# A helical minibinder against a bacterial guanylate kinase

A histidine, the only one at the binding site, sits in a loop of this bacterial guanylate kinase, close to a leucine and a glutamine on the next strand. Elsewhere the site is rich in arginines and serines. The binder studied here had 63 residues, arranged as two helices and a C-terminal tail.

Target sequence: MSGAITPGQLVVLAGPAGVGKSSVVSRLREDVDQLYFSVSMTTRAPRPGEKDGVDYFFVSPEEFQASIDGGRMLEWADIHGGLQRSGTPAQPVADAAAAGRPVLIEVDLVGARNVKQALPEAHTVFLAPPSWEVLVERLTGRGTESPEVIERRLETARHELASQDEFDTVVVNEDLDAAVAAISAILRG

Starting binder: SEREAEELQYLAHEIEEEMIYAAILEDFANPDLSPEEKQRRREENEARLLRFWEENPLRFFRR

A model of the two together, with the target as the first chain:
């Protein structure tokens, strides 16, 4: 893992489900010239419609372990109690950074901590909802899920919001254009 | 909005997947289940997940 990454060039984006993270990422990919959006590696089977090399690099557990042993992972974690592994391949990130490209890594809270530990120069951004009430409405407004599913969503969201202090920058996603502009400014240095 | 609905759809997939994988892990850790019964329950849970994916297709995602 290279120490050649400049401040702000590599952004790690996290935020609770329902905050609008996918919309922000989609806009950043359209608006930021030369942006490298990191494709994660995973040992889970692809969902119908997912494409290898686009949505994830889908690999066997043996291939994943070989990548760990060969020092090719920027970060990785066991998922679902060890049933799966996911992580960030180091070389594509390093290649994009060496080419002077902005780099965006979208991860969960644990992934963001792991990237920051591996690359202290990474700029971590937490995308926050305008308020808890707004987020709750999005997470509970469909009416089709069981109370158990809803409660799990709310519990996860509370934990993630409670951890926003760990991030270098908190961006409130009240206005999509403003949120995208704030993160774009970081990516451009 | 349409993008907000898509994000909530991805959330629903993550939660359903988490619950199914947690069930598989619980069964695997259960000393009262034979290896054959653990495998049968895993296959049932995996079939449930495939059915969930088929009934809730991910669409309009950056393609």
């Amino acid at each position: 893992m290279s120490g050649a990454i400049t401040p702000g060039q590599l952004v790690v984006l996290a935020g609770p489900a329902g905050v609008g993270k996918s919309s922000v990422v989609s806009r950043l990919r359209e608006d930021v010239d030369q942006l490298y959006f990191s494709v994660s590696m995973t040992t889970r089977a692809p969902r119908p419609g997912e494409k290898d090399g686009v949505d994830y690099f889908f690999v066997s557990p043996e291939e994943f372990q070989a990548s760990i042993d060969g020092g090719r992972m920027l970060e990785w974690a066991d998922i679902h109690g060890g049933l799966q592994r996911s992580g960030t391949p180091a070389q594509p990130v390093a290649d994009a950074a060496a080419a002077g490209r902005p780099v965006l890594i979208e991860v969960d809270l644990v992934g963001a901590r792991n990237v920051k530990q591996a690359l202290p120069e990474a700029h971590t951004v937490f995308l926050a909802p305008p308020s808890w009430e707004v987020l709750v409405e999005r997470l509970t407004g469909r009416g089709t899920e069981s109370p158990e599913v809803i409660e799990r969503r709310l519990e996860t969201a509370r934990h993630e919001l409670a951890s926003q202090d760990e991030f270098d920058t908190v961006v409130v996603n009240e206005d999509l254009d403003a949120a995208v502009a704030a993160i774009s400014a970081i990516l451009r240095g | 909005s349409e993008r907000e609905a898509e994000e909530l759809q991805y959330l629903a997939h993550e939660i359903e997947e988490e619950m199914i994988y947690a069930a598989i892990l619980e069964d695997f850790a259960n000393p009262d289940l034979s290896p054959e019964e653990k495998q049968r329950r895993r296959e049932e849970n995996e079939a449930r997940l495939l059915r969930f994916w088929e009934e809730n297709p991910l669409r309009f995602f950056r393609r």

All structures and binding outcomes below were predicted by computation, and none was measured.

At the start, the binder's first helix made most of the contacts. Its Glu7 lay against target Gly20 and Ser22, its Glu17 and Glu18 paired with target Arg47 and Arg152, and its Tyr21 rested on target His80, Leu83 and Gln84. Each mutant was built from, and compared with, the best design so far, called the baseline.

## 1. Glu4 to Leu and Glu7 to Arg

Both substitutions lay early in the binder's first helix. Glu4 had no steady contact, while Glu7 packed on target Gly20 and hydrogen-bonded to the backbone of Ser22. Predicted affinity decreased, and the baseline was kept.

The pose shifted, with Leu4 grazing target Arg138 and Arg7 hydrogen-bonding to target Asn173. A carboxylate can accept hydrogen bonds from backbone amides and arginine cannot, which may explain the loss, although the two substitutions were not separated.

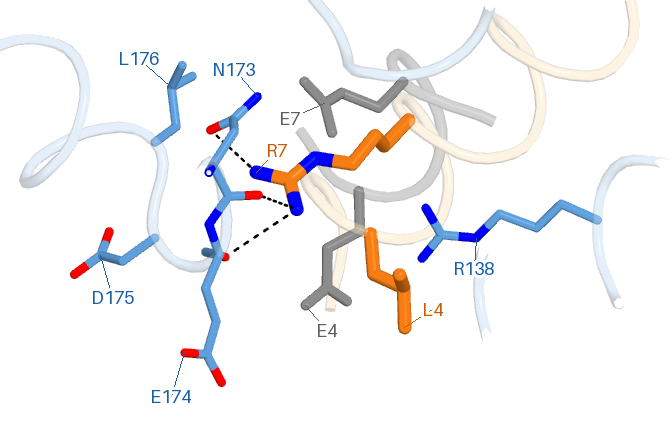
Glu4 to Leu and Glu7 to Arg near target Arg138 and Asn173, with old side chains gray, new ones orange and target residues blue. Only one of the repeated predictions is pictured each time, with dashes for its possible hydrogen bonds; the text follows the consensus of the predictions, so the two can differ.

## 2. Phe61 to Pro and Arg62 to Leu

In the binder's tail, Phe61 only brushed target Ser22 and Asp55, and Arg62 had no lasting partner. Predicted binding was stronger, and this mutant became the baseline.

Pro61 lightly touched target Asp55, and Leu62 skimmed target Arg47, Glu50 and Asp55. The pose shifted, and binder Arg63 came to pack on target Phe37. Proline may have stiffened the tail, or shedding a positive charge may have suited this arginine-rich site. Neither substitution could be credited alone.

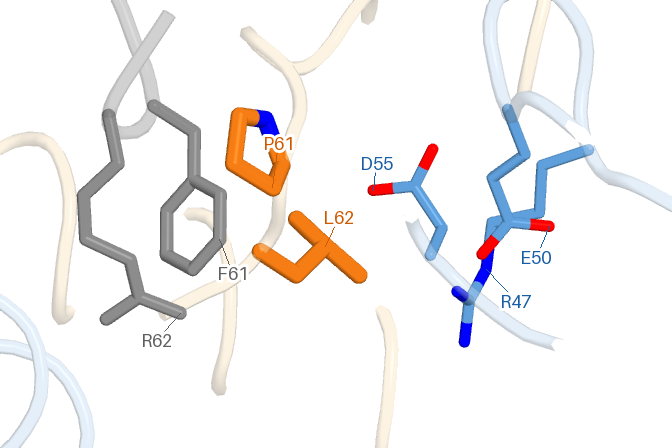
Phe61 to Pro and Arg62 to Leu beside target Arg47, Glu50 and Asp55.

## 3. Glu7 to Thr and Leu62 to Glu

Binder Glu7 now packed on target Gly20 and Ser23 and hydrogen-bonded to the latter's backbone and side chain. Leu62 had only its glancing contacts near target Glu50 and Asp55. The pair was expected to hurt badly and was discarded.

The mutant could not be placed on the target with confidence, so any explanation is tentative. Threonine may have been too short to replace the glutamate, and Glu62 may have been repelled by the target's nearby acids.

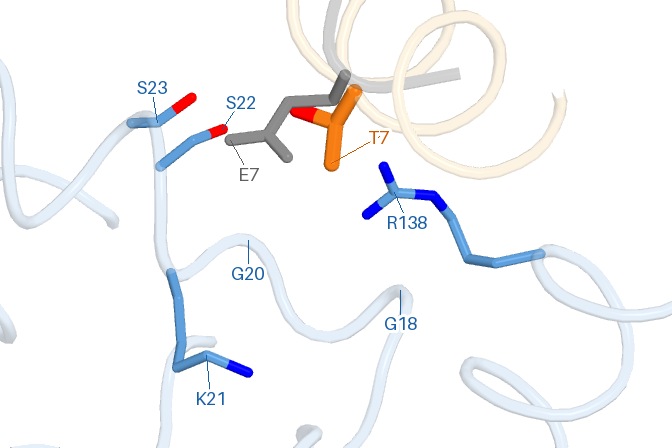
Glu7 to Thr, laid onto the earlier pose, near target Gly20, Ser22 and Ser23.

## 4. Leu8 to Ala and Arg63 to Gln

Leu8, in the binder's first helix, made no steady contact. The terminal Arg63 packed on target Val25 and Phe37, and its backbone hydrogen-bonded to target Ser22. Predicted affinity was essentially unchanged, so the baseline stood.

Ala8 also stayed clear of the target. Gln63 lay elsewhere, packing on target Lys51 and hydrogen-bonding to Asp55 and the backbone of Gly49. The tail appeared to have traded one set of contacts for another of similar worth.

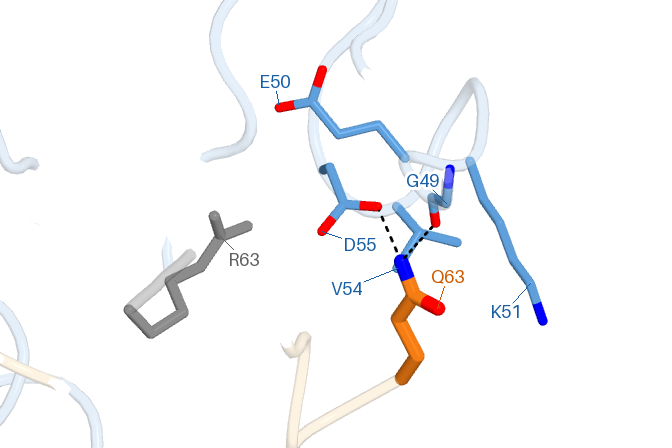
Arg63 to Gln beside target Gly49, Lys51 and Asp55.

## 5. Trp53 to Asn and Arg63 to Asn

Trp53, in the binder's second helix, packed on target Arg47 and Pro48, while Arg63 still lay on target Val25 and Phe37. Predicted affinity increased, and both substitutions entered the baseline.

Asn53 made only faint contact with the tryptophan's partners. Asn63 kept the packing on target Val25 and Phe37 and hydrogen-bonded to Glu106 and, through its own backbone, to Arg29. In the shifted pose, binder His13 reached target Arg47 and binder Leu11 reached target Arg153. Removing the bulky ring may have let the helices settle differently, but this mutant could not apportion the gain.

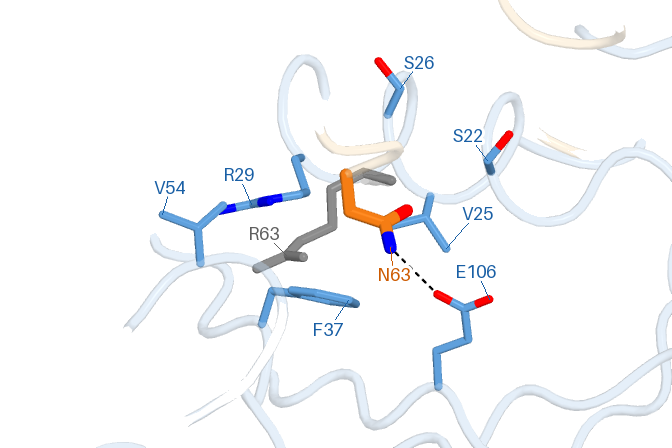
Arg63 to Asn among target Val25, Arg29, Phe37 and Glu106.

## 6. Tyr21 to Glu

Tyr21 projected from the binder's first helix onto target His80 and Leu83. With glutamate in its place, predicted binding was far weaker, and the tyrosine was retained.

Glu21 found no steady partner, and the binder adopted a different pose. An aromatic ring offers a broad face to histidine and leucine, whereas a carboxylate prefers water. The ring probably helped to fix the helix in position.

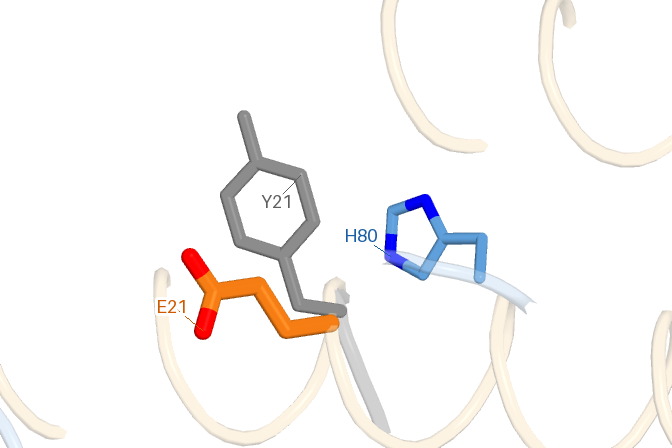
Tyr21 to Glu near target His80.

## 7. Leu25 to Arg and Leu62 to Arg

One helical turn beyond Tyr21, binder Leu25 packed on target His80, Gly81 and Leu83. In the tail, Leu62 rested on target Ser22. The mutant had lower predicted affinity and was set aside.

Arg25 packed on target His80 and hydrogen-bonded to its backbone, but it left Leu83 and brought a positive charge close to target Arg152. Arg62 formed a salt bridge with target Glu106. Lost nonpolar packing and charge repulsion may have outweighed the new bonds, though either substitution could have been responsible.

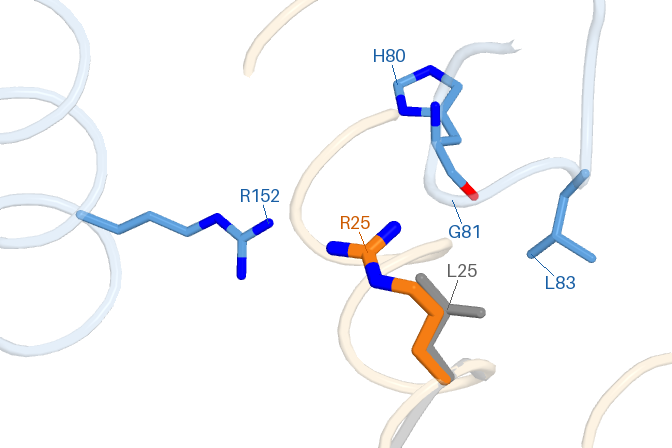
Leu25 to Arg near target His80, Gly81, Leu83 and Arg152.

## 8. Leu62 to Arg and Asn63 to Arg

Binder Leu62 packed on target Ser22, and Asn63 touched target Val25, Arg29, Phe37 and Glu106. Together the two arginines were expected to hurt, and the baseline did not change.

Arg63 kept the asparagine's partners and formed a salt bridge with target Glu106, but Arg62 merely grazed target Ser22 and Asp55. Both mutants that restored Arg62 had now lost ground, hinting that leucine suited that position better.

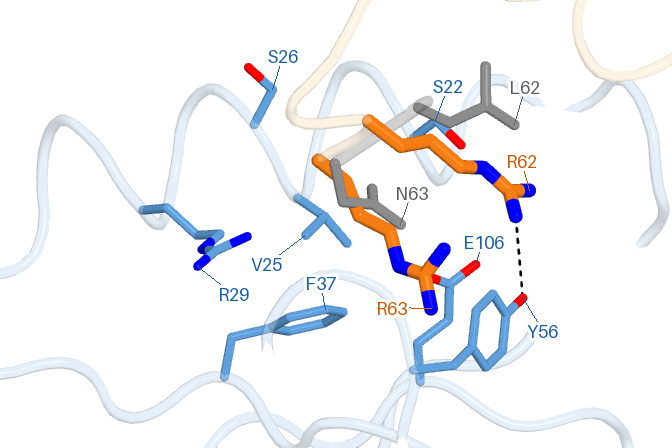
Leu62 to Arg and Asn63 to Arg near target Ser22, Val25, Phe37 and Glu106.

## 9. Tyr21 to Asp and Arg42 to Leu

Binder Tyr21 lay on target His80 and Leu83, and Arg42, in the second helix, just reached that same leucine. Predicted affinity decreased sharply, and neither substitution was kept.

The binder took up a different pose, in which Asp21 packed only on target His80 and Leu42 still made little contact with Leu83. As with glutamate, the missing ring was a likely cause.

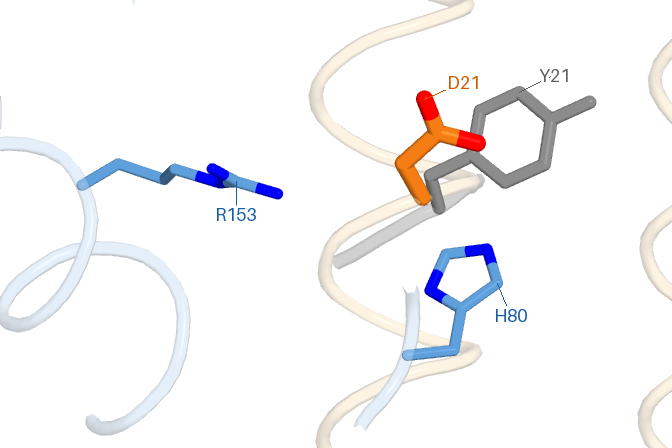
Tyr21 to Asp near target His80 and Arg153.

## 10. Tyr21 to Asp

Here the binder's tyrosine, with its packing on target His80 and Leu83, was replaced on its own. Predicted binding was weaker, and the baseline stayed.

Asp21 hydrogen-bonded to target His80, yet the pose again changed. A polar bond apparently could not replace the ring's packing. The loss was smaller than in the preceding mutant, suggesting that Arg42 to Leu had added a penalty there, one its contacts did not explain.

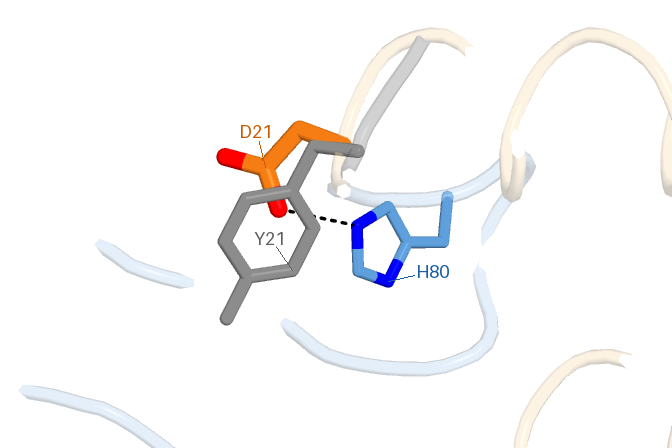
Tyr21 to Asp beside target His80.

## 11. Asn53 to Glu

Asn53, in the binder's second helix, lay in light contact with target Arg47 and Pro48. Glutamate gave a much lower predicted affinity and was not adopted.

Glu53 did form a salt bridge with target Arg47. However, the pose shifted, binder Glu7 lost its hydrogen bond and packing with target Ser22, and binder Arg3 moved close to the like charge of target Arg27. The local ion pair may have come at the cost of a better fit along the first helix.

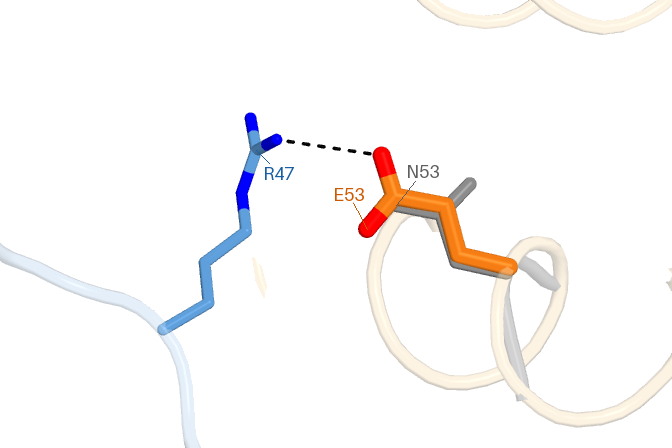
Asn53 to Glu beside target Arg47.

## 12. Asn63 to Arg

The binder's terminal asparagine packed on target Val25 and Phe37 and hydrogen-bonded to Arg29 and Glu106. Restoring arginine, this time next to Leu62, was expected to help, and the mutant became the baseline.

The pose shifted, and Arg63 entered a pocket lined by target Ser40, Tyr56, Ser86, Gly87, Glu106 and Val107. It hydrogen-bonded to both serines and formed a salt bridge with target Glu75. A long side chain with a charged, hydrogen-donating tip seemed well matched to this recess.

Two comparisons followed. This design differed from mutant 8 only at position 62, so the predictions favored leucine over arginine there. It differed from mutant 2 only at position 53, so they also favored asparagine over tryptophan.

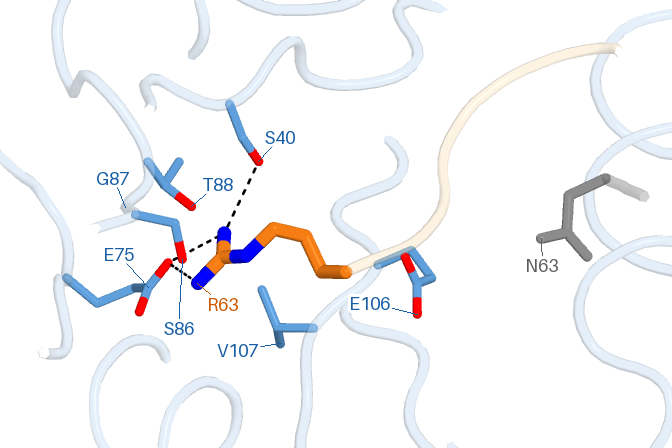
Asn63 to Arg among target Ser40, Glu75, Ser86, Gly87, Glu106 and Val107.

## 13. Arg59 to Val

Arg59, in the binder's tail, hydrogen-bonded to target Ser26. Predicted affinity decreased greatly with valine, so the arginine remained.

Val59 had no steady contact. As the pose shifted, the salt bridge between binder Glu14 and target Arg153 broke, and binder Tyr10 left target Ser22. The long polar side chain may have tethered the tail in a way that supported the wider interface.

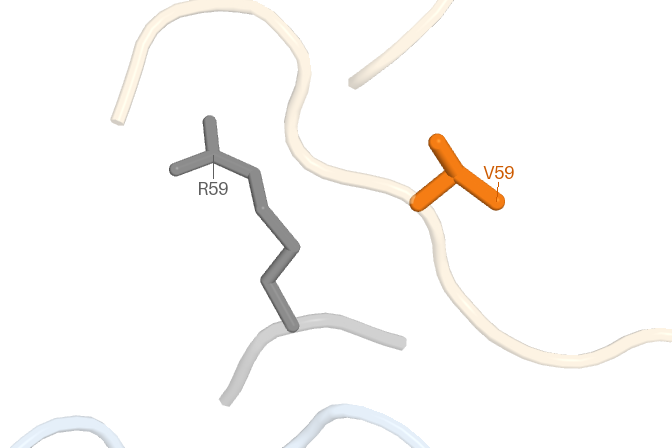
Arg59 to Val, with no target residue close enough to be drawn.

## 14. Glu17 to Asp and Leu49 to Phe

Glu17, in the binder's first helix, formed a salt bridge with target Arg47. Leu49, in the second, had no steady contact. For this mutant, predicted binding was much weaker, and the baseline was kept.

Asp17 lost the salt bridge, while Phe49 packed on target Arg47. The pose shifted, and binder Glu7 lost its hydrogen bond to target Ser22. Aspartate may have been one carbon too short, or the new ring may have crowded the arginine.

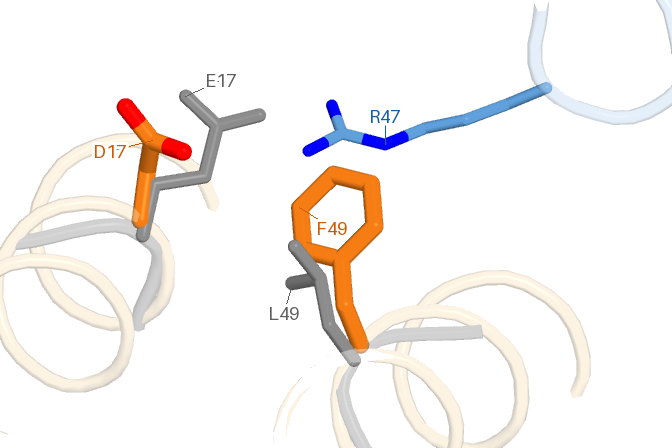
Glu17 to Asp and Leu49 to Phe around target Arg47.

## 15. Leu49 to Phe and Leu50 to Asp

In the binder's second helix, Leu49 stood clear of the target and Leu50 packed on target Pro48. Predicted affinity was far lower, and both substitutions were dropped.

Phe49 again lay on target Arg47, and Asp50 remained against Pro48, a poor partner for a charge. Binder Glu7 lost its bond to target Ser22, and binder Tyr21 lost contact with target Gln84. Phe49 was common to two large losses, but it was never tested alone.

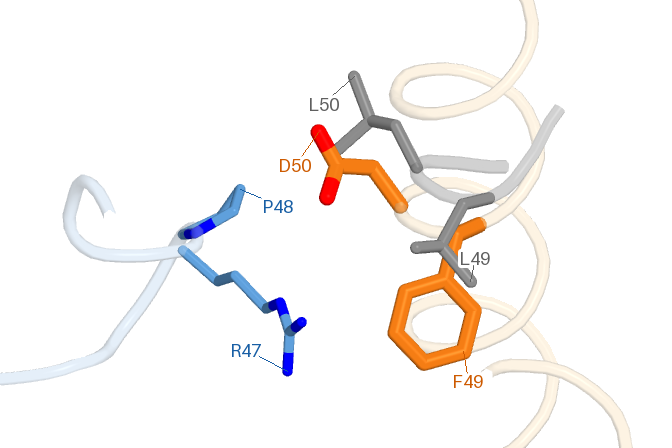
Leu49 to Phe and Leu50 to Asp beside target Arg47 and Pro48.

## The final design

Mutant 12 was the best overall, with a confidently modelled interface and far stronger predicted binding than the start. It carried Trp53 to Asn, Phe61 to Pro and Arg62 to Leu, with position 63 back at its original arginine.

Final binder: SEREAEELQYLAHEIEEEMIYAAILEDFANPDLSPEEKQRRREENEARLLRFNEENPLRFPLR

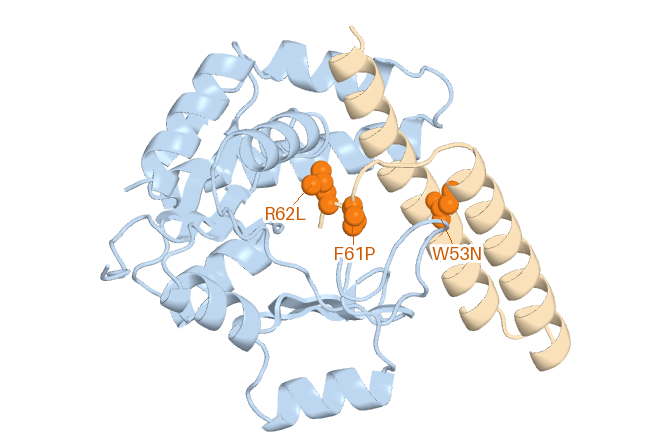
The final complex, with the target pale blue, the binder pale orange and side chains that differ from the start as orange spheres.

## What the predictions favored

Along the binder's first helix, the predictions favored the aromatic Tyr21 on target His80, Leu83 and Gln84, flanked by the nonpolar Ile24 and Leu25. Binder Glu7 hydrogen-bonded to target Ser22 and Ser23, Glu17 paired with target Arg47, and Glu14 and Glu18 paired with target Arg153. Support was firmest for Tyr21, since positions 7, 17 and 25 were changed only in double mutants and 14, 18 and 24 not at all.

In the second helix, the preferred design placed Leu50 and a small, neutral Asn53 against target Pro48. In the tail, it used Arg59 to reach target Ser26, followed by Phe60, Pro61 and a nonpolar Leu62, with Arg63 in the polar pocket at target Glu75.

The predictions argued against acids at binder position 21, tryptophan or glutamate at 53, valine at 59 and arginine at 62, and less certainly against phenylalanine at 49. A new salt bridge was no assurance of stronger predicted binding, particularly when contacts along the first helix were lost with it.